Substitutions in a minibinder against Chitinophaga RlpA

The target is the probable endolytic peptidoglycan transglycosylase RlpA from Chitinophaga, possibly a single domain of it. The site spans strands, helices and loops, and mixes nonpolar side chains with several arginines and lysines.

Target sequence: MLTGKAGREHTGDEVTVVVPEKKKETGARGVASYYADKFNGRLTANGEVFSNSKMTAAHNTLPLGTYVKVTNLRNGHSVIVRITDRLHRENTRIIDLTKAAARKLGFLTRGLTRVRVETI

Starting binder, 64 residues: QPDYNQMTADDIRQMFRRFRREGLPIGENLPEIPSKVPLSQRMLDLILAVEDEEEARVAAEAAQ

This is the structural model for those sequences.
Amino acid sequence: MLTGKAGREHTGDEVTVVVPEKKKETGARGVASYYADKFNGRLTANGEVFSNSKMTAAHNTLPLGTYVKVTNLRNGHSVIVRITDRLHRENTRIIDLTKAAARKLGFLTRGLTRVRVETI
Amino acid sequence: QPDYNQMTADDIRQMFRRFRREGLPIGENLPEIPSKVPLSQRMLDLILAVEDEEEARVAAEAAQ
């Protein structure tokens, strides 16, 4: 009844088959910003109408429709947003948020903050 | 249009002082947000450092 075997029973073949490449990351870090209001009404990469009042974001590599938890590393606050758009690929920011998300994260007045982004 | 990616820390400090004098919210008026030029990682880090510096200075003055 040694837990030595049991504790790691969540083995699922996935661990042995796929050599996990996702799921275990602690979240990618980077700098976040938010959209200017002039983008309201434009179509995003996934075809939705953009609004700074929604809880959405742009990210370059996660699939459109992915939900992520974004944590503001300066204050520890978090939000959940849906990826609906892309940044320019040469952009160095990890994510651009709506103003609604930035307000809840507490960086609206700063304009930029360091964040962690984790898929959920 | 000037290359914002070549601003010094002093340039950023002057820009923030101007925003404060004119009553312009810094977050909405940072070059990246109002401009179309992507900022380099160096510039992003520099802006964040200057913001931390300005917040510390304001907090110290308020404690006087």
């Amino acid at each position: 009844m040694l837990t030595g075997k049991a504790g790691r029973e969540h083995t699922g073949d996935e661990v042995t088959v796929v050599v996990p490449e996702k799921k275990k990351e602690t979240g990618a870090r980077g700098v976040a910003s938010y959209y200017a209001d002039k983008f309201n009404g434009r179509l995003t990469a996934n075809g939705e109408v953009f609004s700074n009042s929604k809880m959405t974001a742009a990210h370059n590599t996660l699939p459109l429709g992915t939900y992520v938890k974004v944590t503001n590393l300066r204050n520890g606050h978090s939000v959940i947003v849906r990826i609906t758009d892309r940044l320019h690929r040469e952009n160095t920011r990890i994510i651009d948020l709506t103003k609604a998300a930035a307000r809840k994260l507490g960086f609206l007045t700063r304009g930029l903050t360091r964040v962690r982004v984790e898929t959920i | 249009q000037p290359d914002y990616n070549q601003m010094t820390a002093d340039d950023i400090r002057q820009m923030f002082r101007r925003f404060r004098r004119e009553g312009l919210p810094i977050g909405e008026n940072l070059p990246e947000i109002p401009s179309k030029v992507p900022l380099s990682q160096r510039m992003l880090d520099l802006i964040l450092a200057v913001e931390d510096e300005e917040e510390a200075r304001v907090a110290a003055e308020a404690a006087q």

Every structure and binding effect described here is predicted by computation, not measured. Initially, the binder's second helix lies against target Tyr34, Ala36 and Lys99, and the following loop meets target Thr92. Its third helix covers target Val31 and Leu112 and forms salt bridges with target Arg74, Arg110 and Arg114. Each mutant is made from, and compared with, the best design so far, called the parent. Substitutions always refer to the binder.

Pro34Ile/Pro38Val replaces prolines in the second helix and the loop that only graze target Lys38 and Asn91, respectively. The modelled interface improves, and this mutant becomes the parent. Binder Ile34 rests against target Arg93 and binder Val38 against target Glu90, while binder Pro31 and Glu32 also gain contacts. Better packing or a less constrained backbone could be responsible.

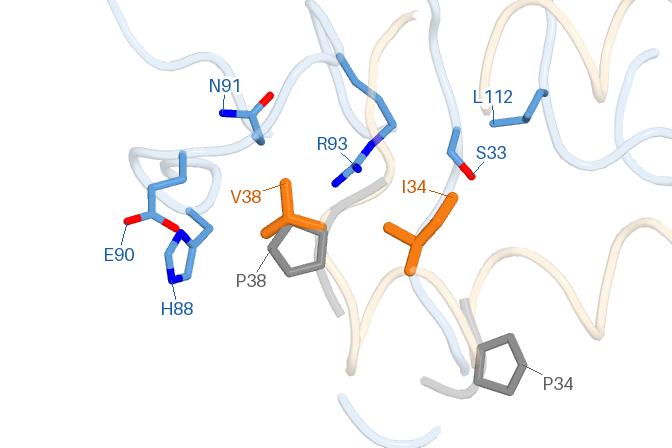
Pro34Ile/Pro38Val, with the old binder laid onto the new pose, showing old side chains in gray, new ones in orange and target residues, including Glu90, Asn91 and Arg93, in blue. These views use one predicted model apiece and draw its polar contacts as dashes; the discussion ignores those that don't recur across predictions.

Pro31Ile/Lys36Asn alters the second helix, where the proline touches target Tyr34 and Ala36 and the lysine brushes target Lys38. The pair is predicted to strengthen binding and is carried forward. Binder Ile31 keeps the proline's contacts and adds target Gly111, and binder Asn36 hydrogen-bonds to target Lys38. Fuller packing and the removal of a like charge plausibly outweigh contacts lost at binder Gly27 and Leu30.

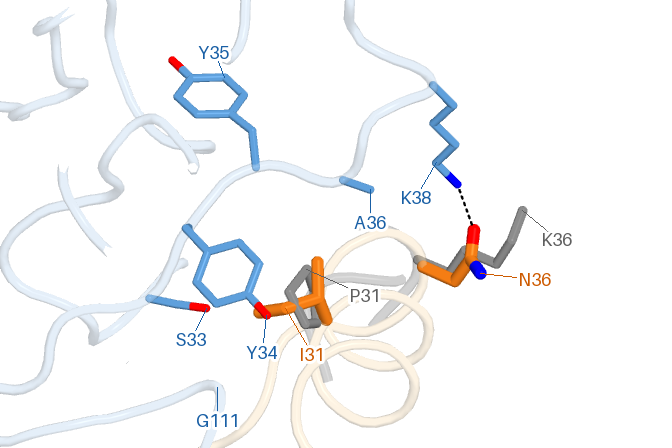
Pro31Ile/Lys36Asn with target Tyr34, Ala36, Lys38 and Gly111.

Gln41Asn/Asp45Ala/Leu48Asn falls in the third helix. The glutamine skims target Val31 and Thr92, the aspartate pairs with target Arg114, and the leucine covers target Val31, Leu112, Thr113 and Arg114. The modelled interaction gets weaker, so the parent stays. Binder Asn41 hydrogen-bonds to target Thr92, but this apparently cannot offset losing the salt bridge and most of the packing at position 48.

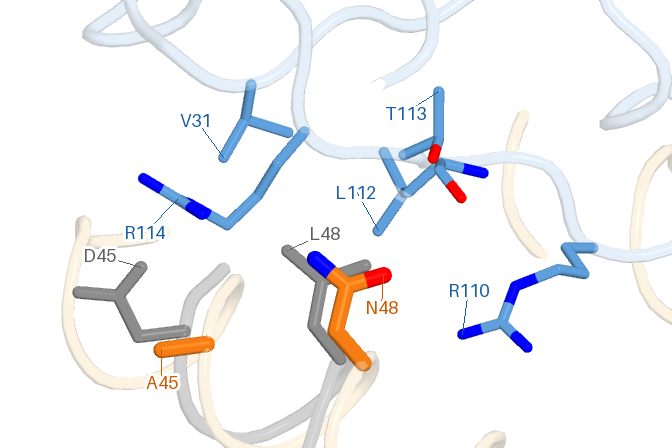
Asp45Ala/Leu48Asn with target Val31, Leu112 and Arg114.

Leu48Thr/Glu51Ala shortens the same leucine and a third-helix glutamate that lies along target Arg110 in a salt bridge. It is predicted to be strongly deleterious. Both new side chains make only glancing contact, and binder Asp45 loses its bridge to target Arg114. They are probably too short to cover this surface.

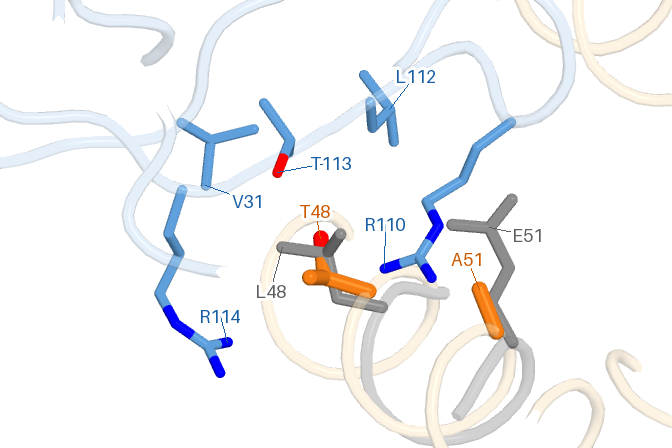
Leu48Thr/Glu51Ala with target Val31, Arg110, Leu112 and Arg114.

Ile31Val/Leu39Ala trims the isoleucine facing target Tyr34, Ala36 and Gly111, and a loop leucine whose backbone hydrogen-bonds to target Thr92. The change is predicted to be neutral and is not adopted. Both positions keep these contacts, which suggests that valine is large enough at 31 and that position 39 works mainly through its backbone.

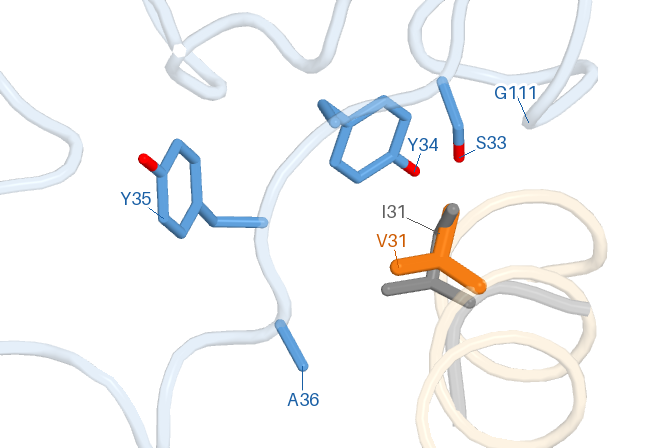
Ile31Val with target Tyr34, Ala36 and Gly111.

Asp45Met/Glu51Ser removes the third-helix acids paired with target Arg114 and Arg110. Predicted binding is about the same, and the parent is retained. The methionine lies against target Arg114 and the serine hydrogen-bonds to target Arg110, so other interactions seem able to stand in for these two salt bridges.

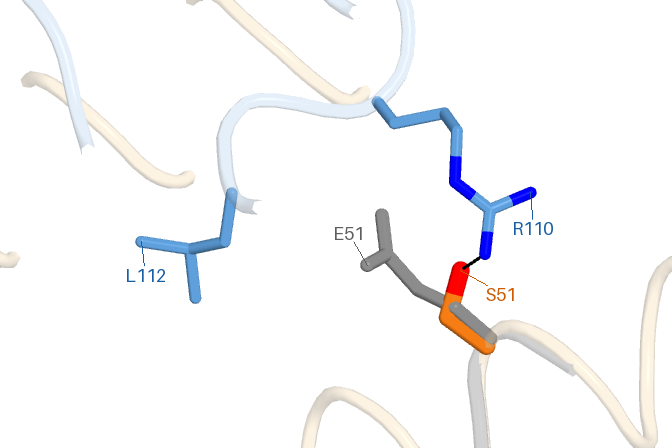
Glu51Ser with target Arg110 and Leu112.

Leu30Trp/Ile31Tyr puts aromatic rings in the second helix, replacing a leucine that scarcely reaches target Arg110 and the isoleucine on target Tyr34, Ala36 and Gly111. The modelled interface deteriorates sharply. The tyrosine reaches target Tyr35 and Phe39 and hydrogen-bonds to target Asp96. However, binder Gly27 loses its backbone hydrogen bond to target Thr109, and binder Leu44 leaves target Leu112. The added bulk may pry these neighbouring contacts apart.

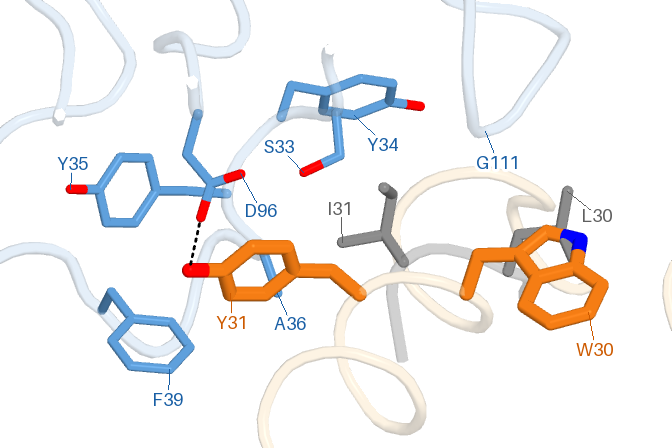
Leu30Trp/Ile31Tyr with target Tyr34, Tyr35, Phe39, Asp96 and Gly111.

Leu39Glu/Gln41Ser changes the loop leucine, whose backbone bonds to target Thr92, and the glutamine lightly touching target Val31 and Thr92. This mutant is predicted to be neutral and is set aside. The glutamate hydrogen-bonds to target Thr92 and forms a salt bridge with target Arg93, but binder Leu44 and Leu48 each lose some packing, perhaps cancelling the gain.

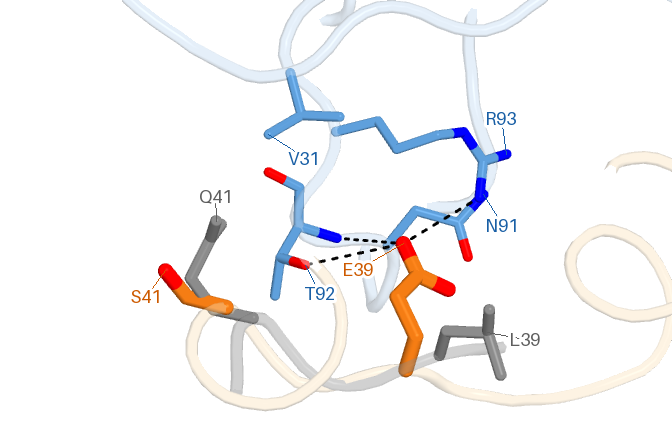
Leu39Glu/Gln41Ser with target Val31, Thr92 and Arg93.

In Leu30Arg/Ser35Val/Asp45Glu, the outgoing leucine grazes target Arg110, the second-helix serine hydrogen-bonds to target Lys38 and touches target Phe39, and the aspartate pairs with target Arg114. The combination is predicted to diminish binding greatly. The binder cannot be placed reliably, so no new contacts explain the result. An arginine near a basic surface and the loss of the serine hydroxyl are both possible causes.

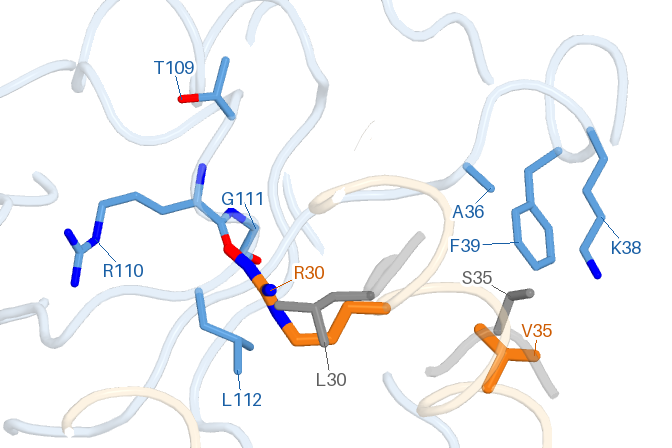
Leu30Arg/Ser35Val with target Lys38, Phe39 and Arg110.

Ile26Val/Leu48Phe changes a second-helix isoleucine at the fringe of target Thr109 and Arg110, and the leucine over target Val31 and Leu112 through Arg114. It is predicted to weaken binding. The phenylalanine meets the same residues as the leucine, while binder Leu44 loses contact with target Thr92. The ring may fit less well, but the contacts give no clear explanation.

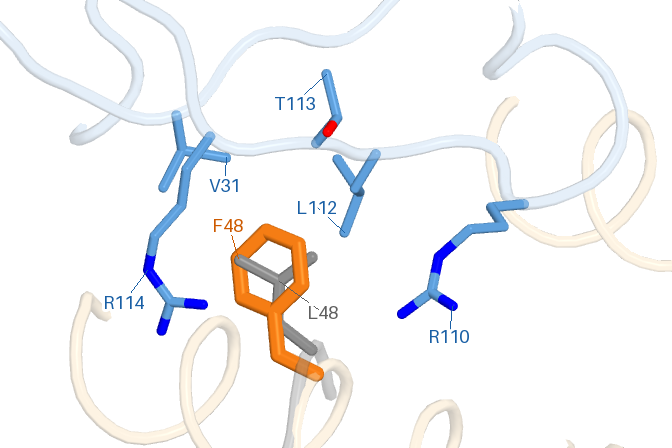
Leu48Phe with target Val31, Leu112, Thr113 and Arg114.

Ile26Asp/Ile31Tyr/Gln41Ser replaces the isoleucine on target Tyr34, Ala36 and Gly111, along with peripheral residues near target Thr109 and Thr92. The modelled interaction gets much weaker. The binder shifts, with its tyrosine against target Ser33, Tyr34 and Gly111 and its aspartate close to target Asp37. Charge repulsion may contribute, and the backbone bond to target Thr109 is lost, as in the earlier Ile31Tyr mutant.

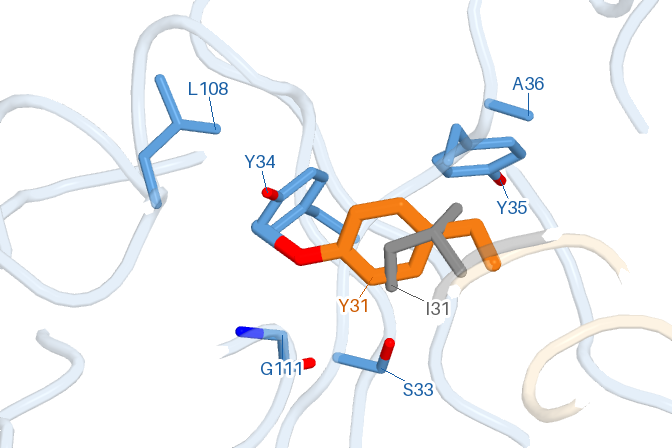
Ile31Tyr with target Ser33, Tyr34 and Gly111.

Leu39Ala/Glu55Gln alters the loop residue bonded to target Thr92 and a third-helix glutamate bridging target Arg74 and Arg110. The pair is predicted to be deleterious. The alanine preserves the backbone bond, whereas the glutamine loses both salt bridges. Because Leu39Ala appeared earlier in a neutral mutant, the missing charge is the likelier cause.

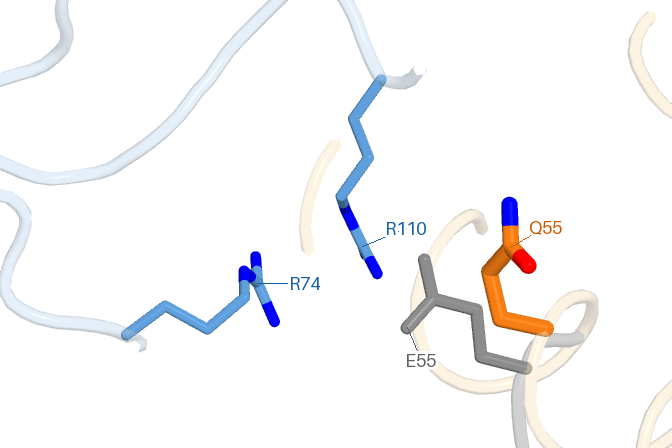
Glu55Gln with target Arg74 and Arg110.

Ile31Val/Gln41Glu/Glu51Leu changes the isoleucine on target Tyr34, Ala36 and Gly111, the glutamine skimming target Val31 and Thr92, and the glutamate paired with target Arg110. It is predicted to boost binding and becomes the parent. The valine keeps the isoleucine's contacts, binder Glu41 settles against target Thr92, and binder Leu51 lies on target Arg110, presumably along its aliphatic stem. Binder Glu28 gains contacts with target Tyr34 and Lys99, and binder Glu32 pairs with target Lys38. No single substitution can be credited.

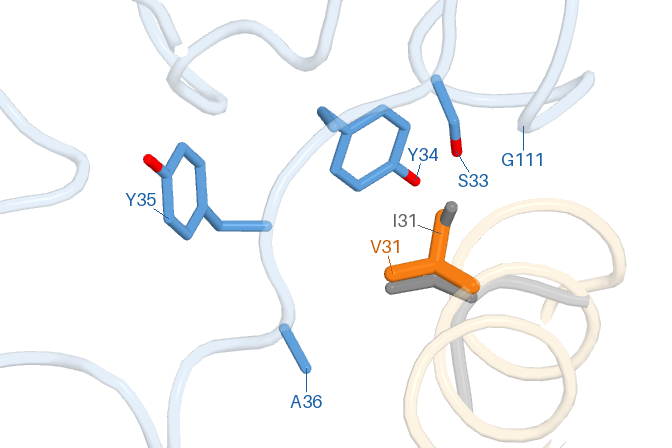
Ile31Val with target Ser33, Tyr34, Ala36 and Gly111.

Ile34Leu/Val38Phe/Asp45His replaces an isoleucine against target Arg93 and Leu112, a valine against target Glu90, and the aspartate paired with target Arg114. The modelled interaction is about as strong as before, and the parent stays. The leucine keeps both contacts, the phenylalanine adds target His88 and Asn91, and the histidine hydrogen-bonds to target Arg114. Contacts lost at binder Glu28 and Glu41 may offset the wider loop coverage.

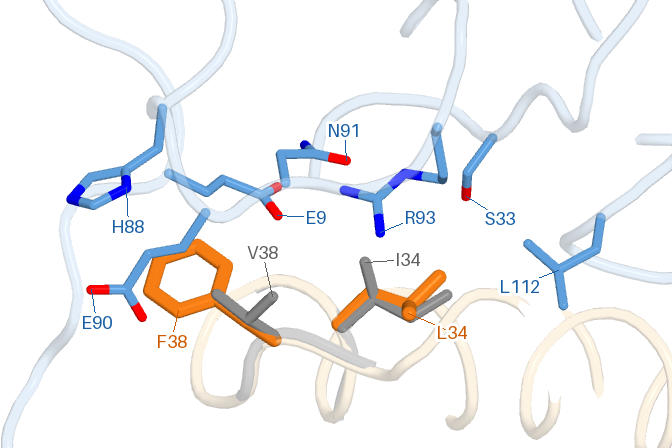
Ile34Leu/Val38Phe with target His88, Glu90, Asn91, Arg93 and Leu112, the old binder laid onto the new pose.

Gly27Asp/Asp45Glu/Leu51Ile replaces the second-helix glycine bonded to the backbone of target Thr109, and the residues facing target Arg114 and Arg110. The modelled interface deteriorates markedly. Binder positions 45 and 51 keep their interactions, but binder Asp27 touches target Thr109 without the hydrogen bond, and binder Glu28 loses its hold on target Tyr34 and Lys99. There is probably little room for a side chain at position 27.

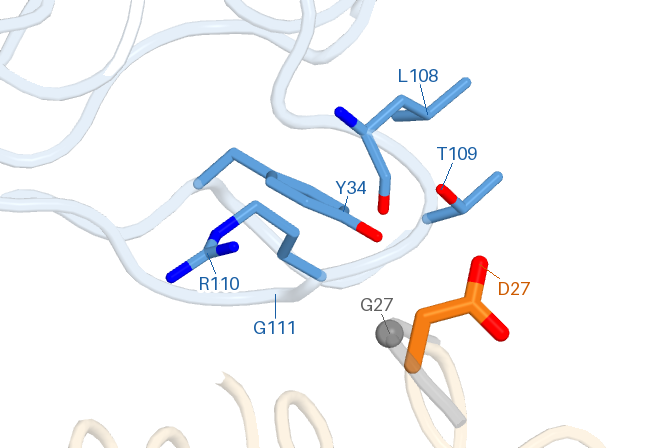
Gly27Asp with target Tyr34, Leu108 and Thr109.

Glu32Trp/Leu51Tyr introduces aromatics in place of the second-helix glutamate paired with target Lys38 and the leucine on target Arg110. It is predicted to weaken binding severely. No reliable bound arrangement emerges, so crowding and the lost charge remain conjectures.

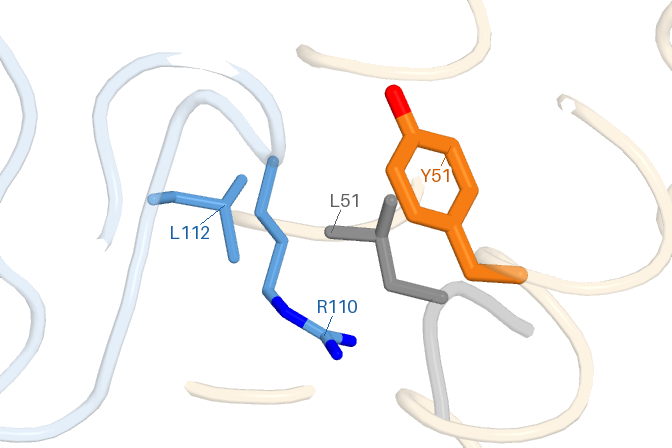
Leu51Tyr with target Arg110 and Leu112.

The best design overall is the Ile31Val/Gln41Glu/Glu51Leu mutant, which differs from the start by Pro31Val/Pro34Ile/Lys36Asn/Pro38Val/Gln41Glu/Glu51Leu. Its interface is modelled with confidence, and its predicted binding is far stronger than that of the starting binder.

Final sequence: QPDYNQMTADDIRQMFRRFRREGLPIGENLVEIISNVVLSERMLDLILAVLDEEEARVAAEAAQ

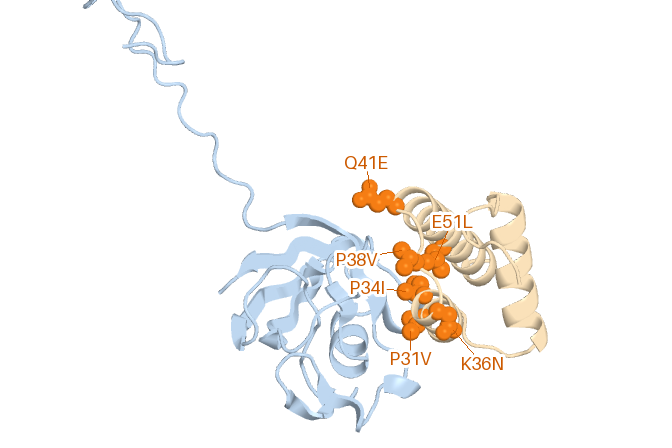
The whole final complex, with the target in pale blue, the binder in pale orange and side chains that differ from the start as orange spheres.

The predictions favor medium-sized nonpolar side chains bordered by acidic and polar ones, although individual roles are inferred from combined substitutions. In the binder's second helix, they favor Gly27 against the backbone of target Thr109, valine or isoleucine at 31 on target Tyr34 and Ala36, and isoleucine or leucine at 34 on target Arg93 and Leu112. Binder Glu28 complements target Lys99, while binder Glu32, Ser35 and Asn36 surround target Lys38. The binder's loop accepts valine or phenylalanine at 38 and varied side chains at 39. In the third helix, binder Leu44, Ile47 and Leu48 cover the patch formed by target Val31 and Leu112, and binder Asp52 and Glu55 supply negative charge for target Arg74 and Arg110. Binder positions 45 and 51 need not be acidic if they still engage their arginines. The predictions disfavor designs with aromatics at binder positions 30 to 32, 48 or 51, short polar residues at 48, aspartate at 26 or 27, or the loss of Ser35 or the charge at 55.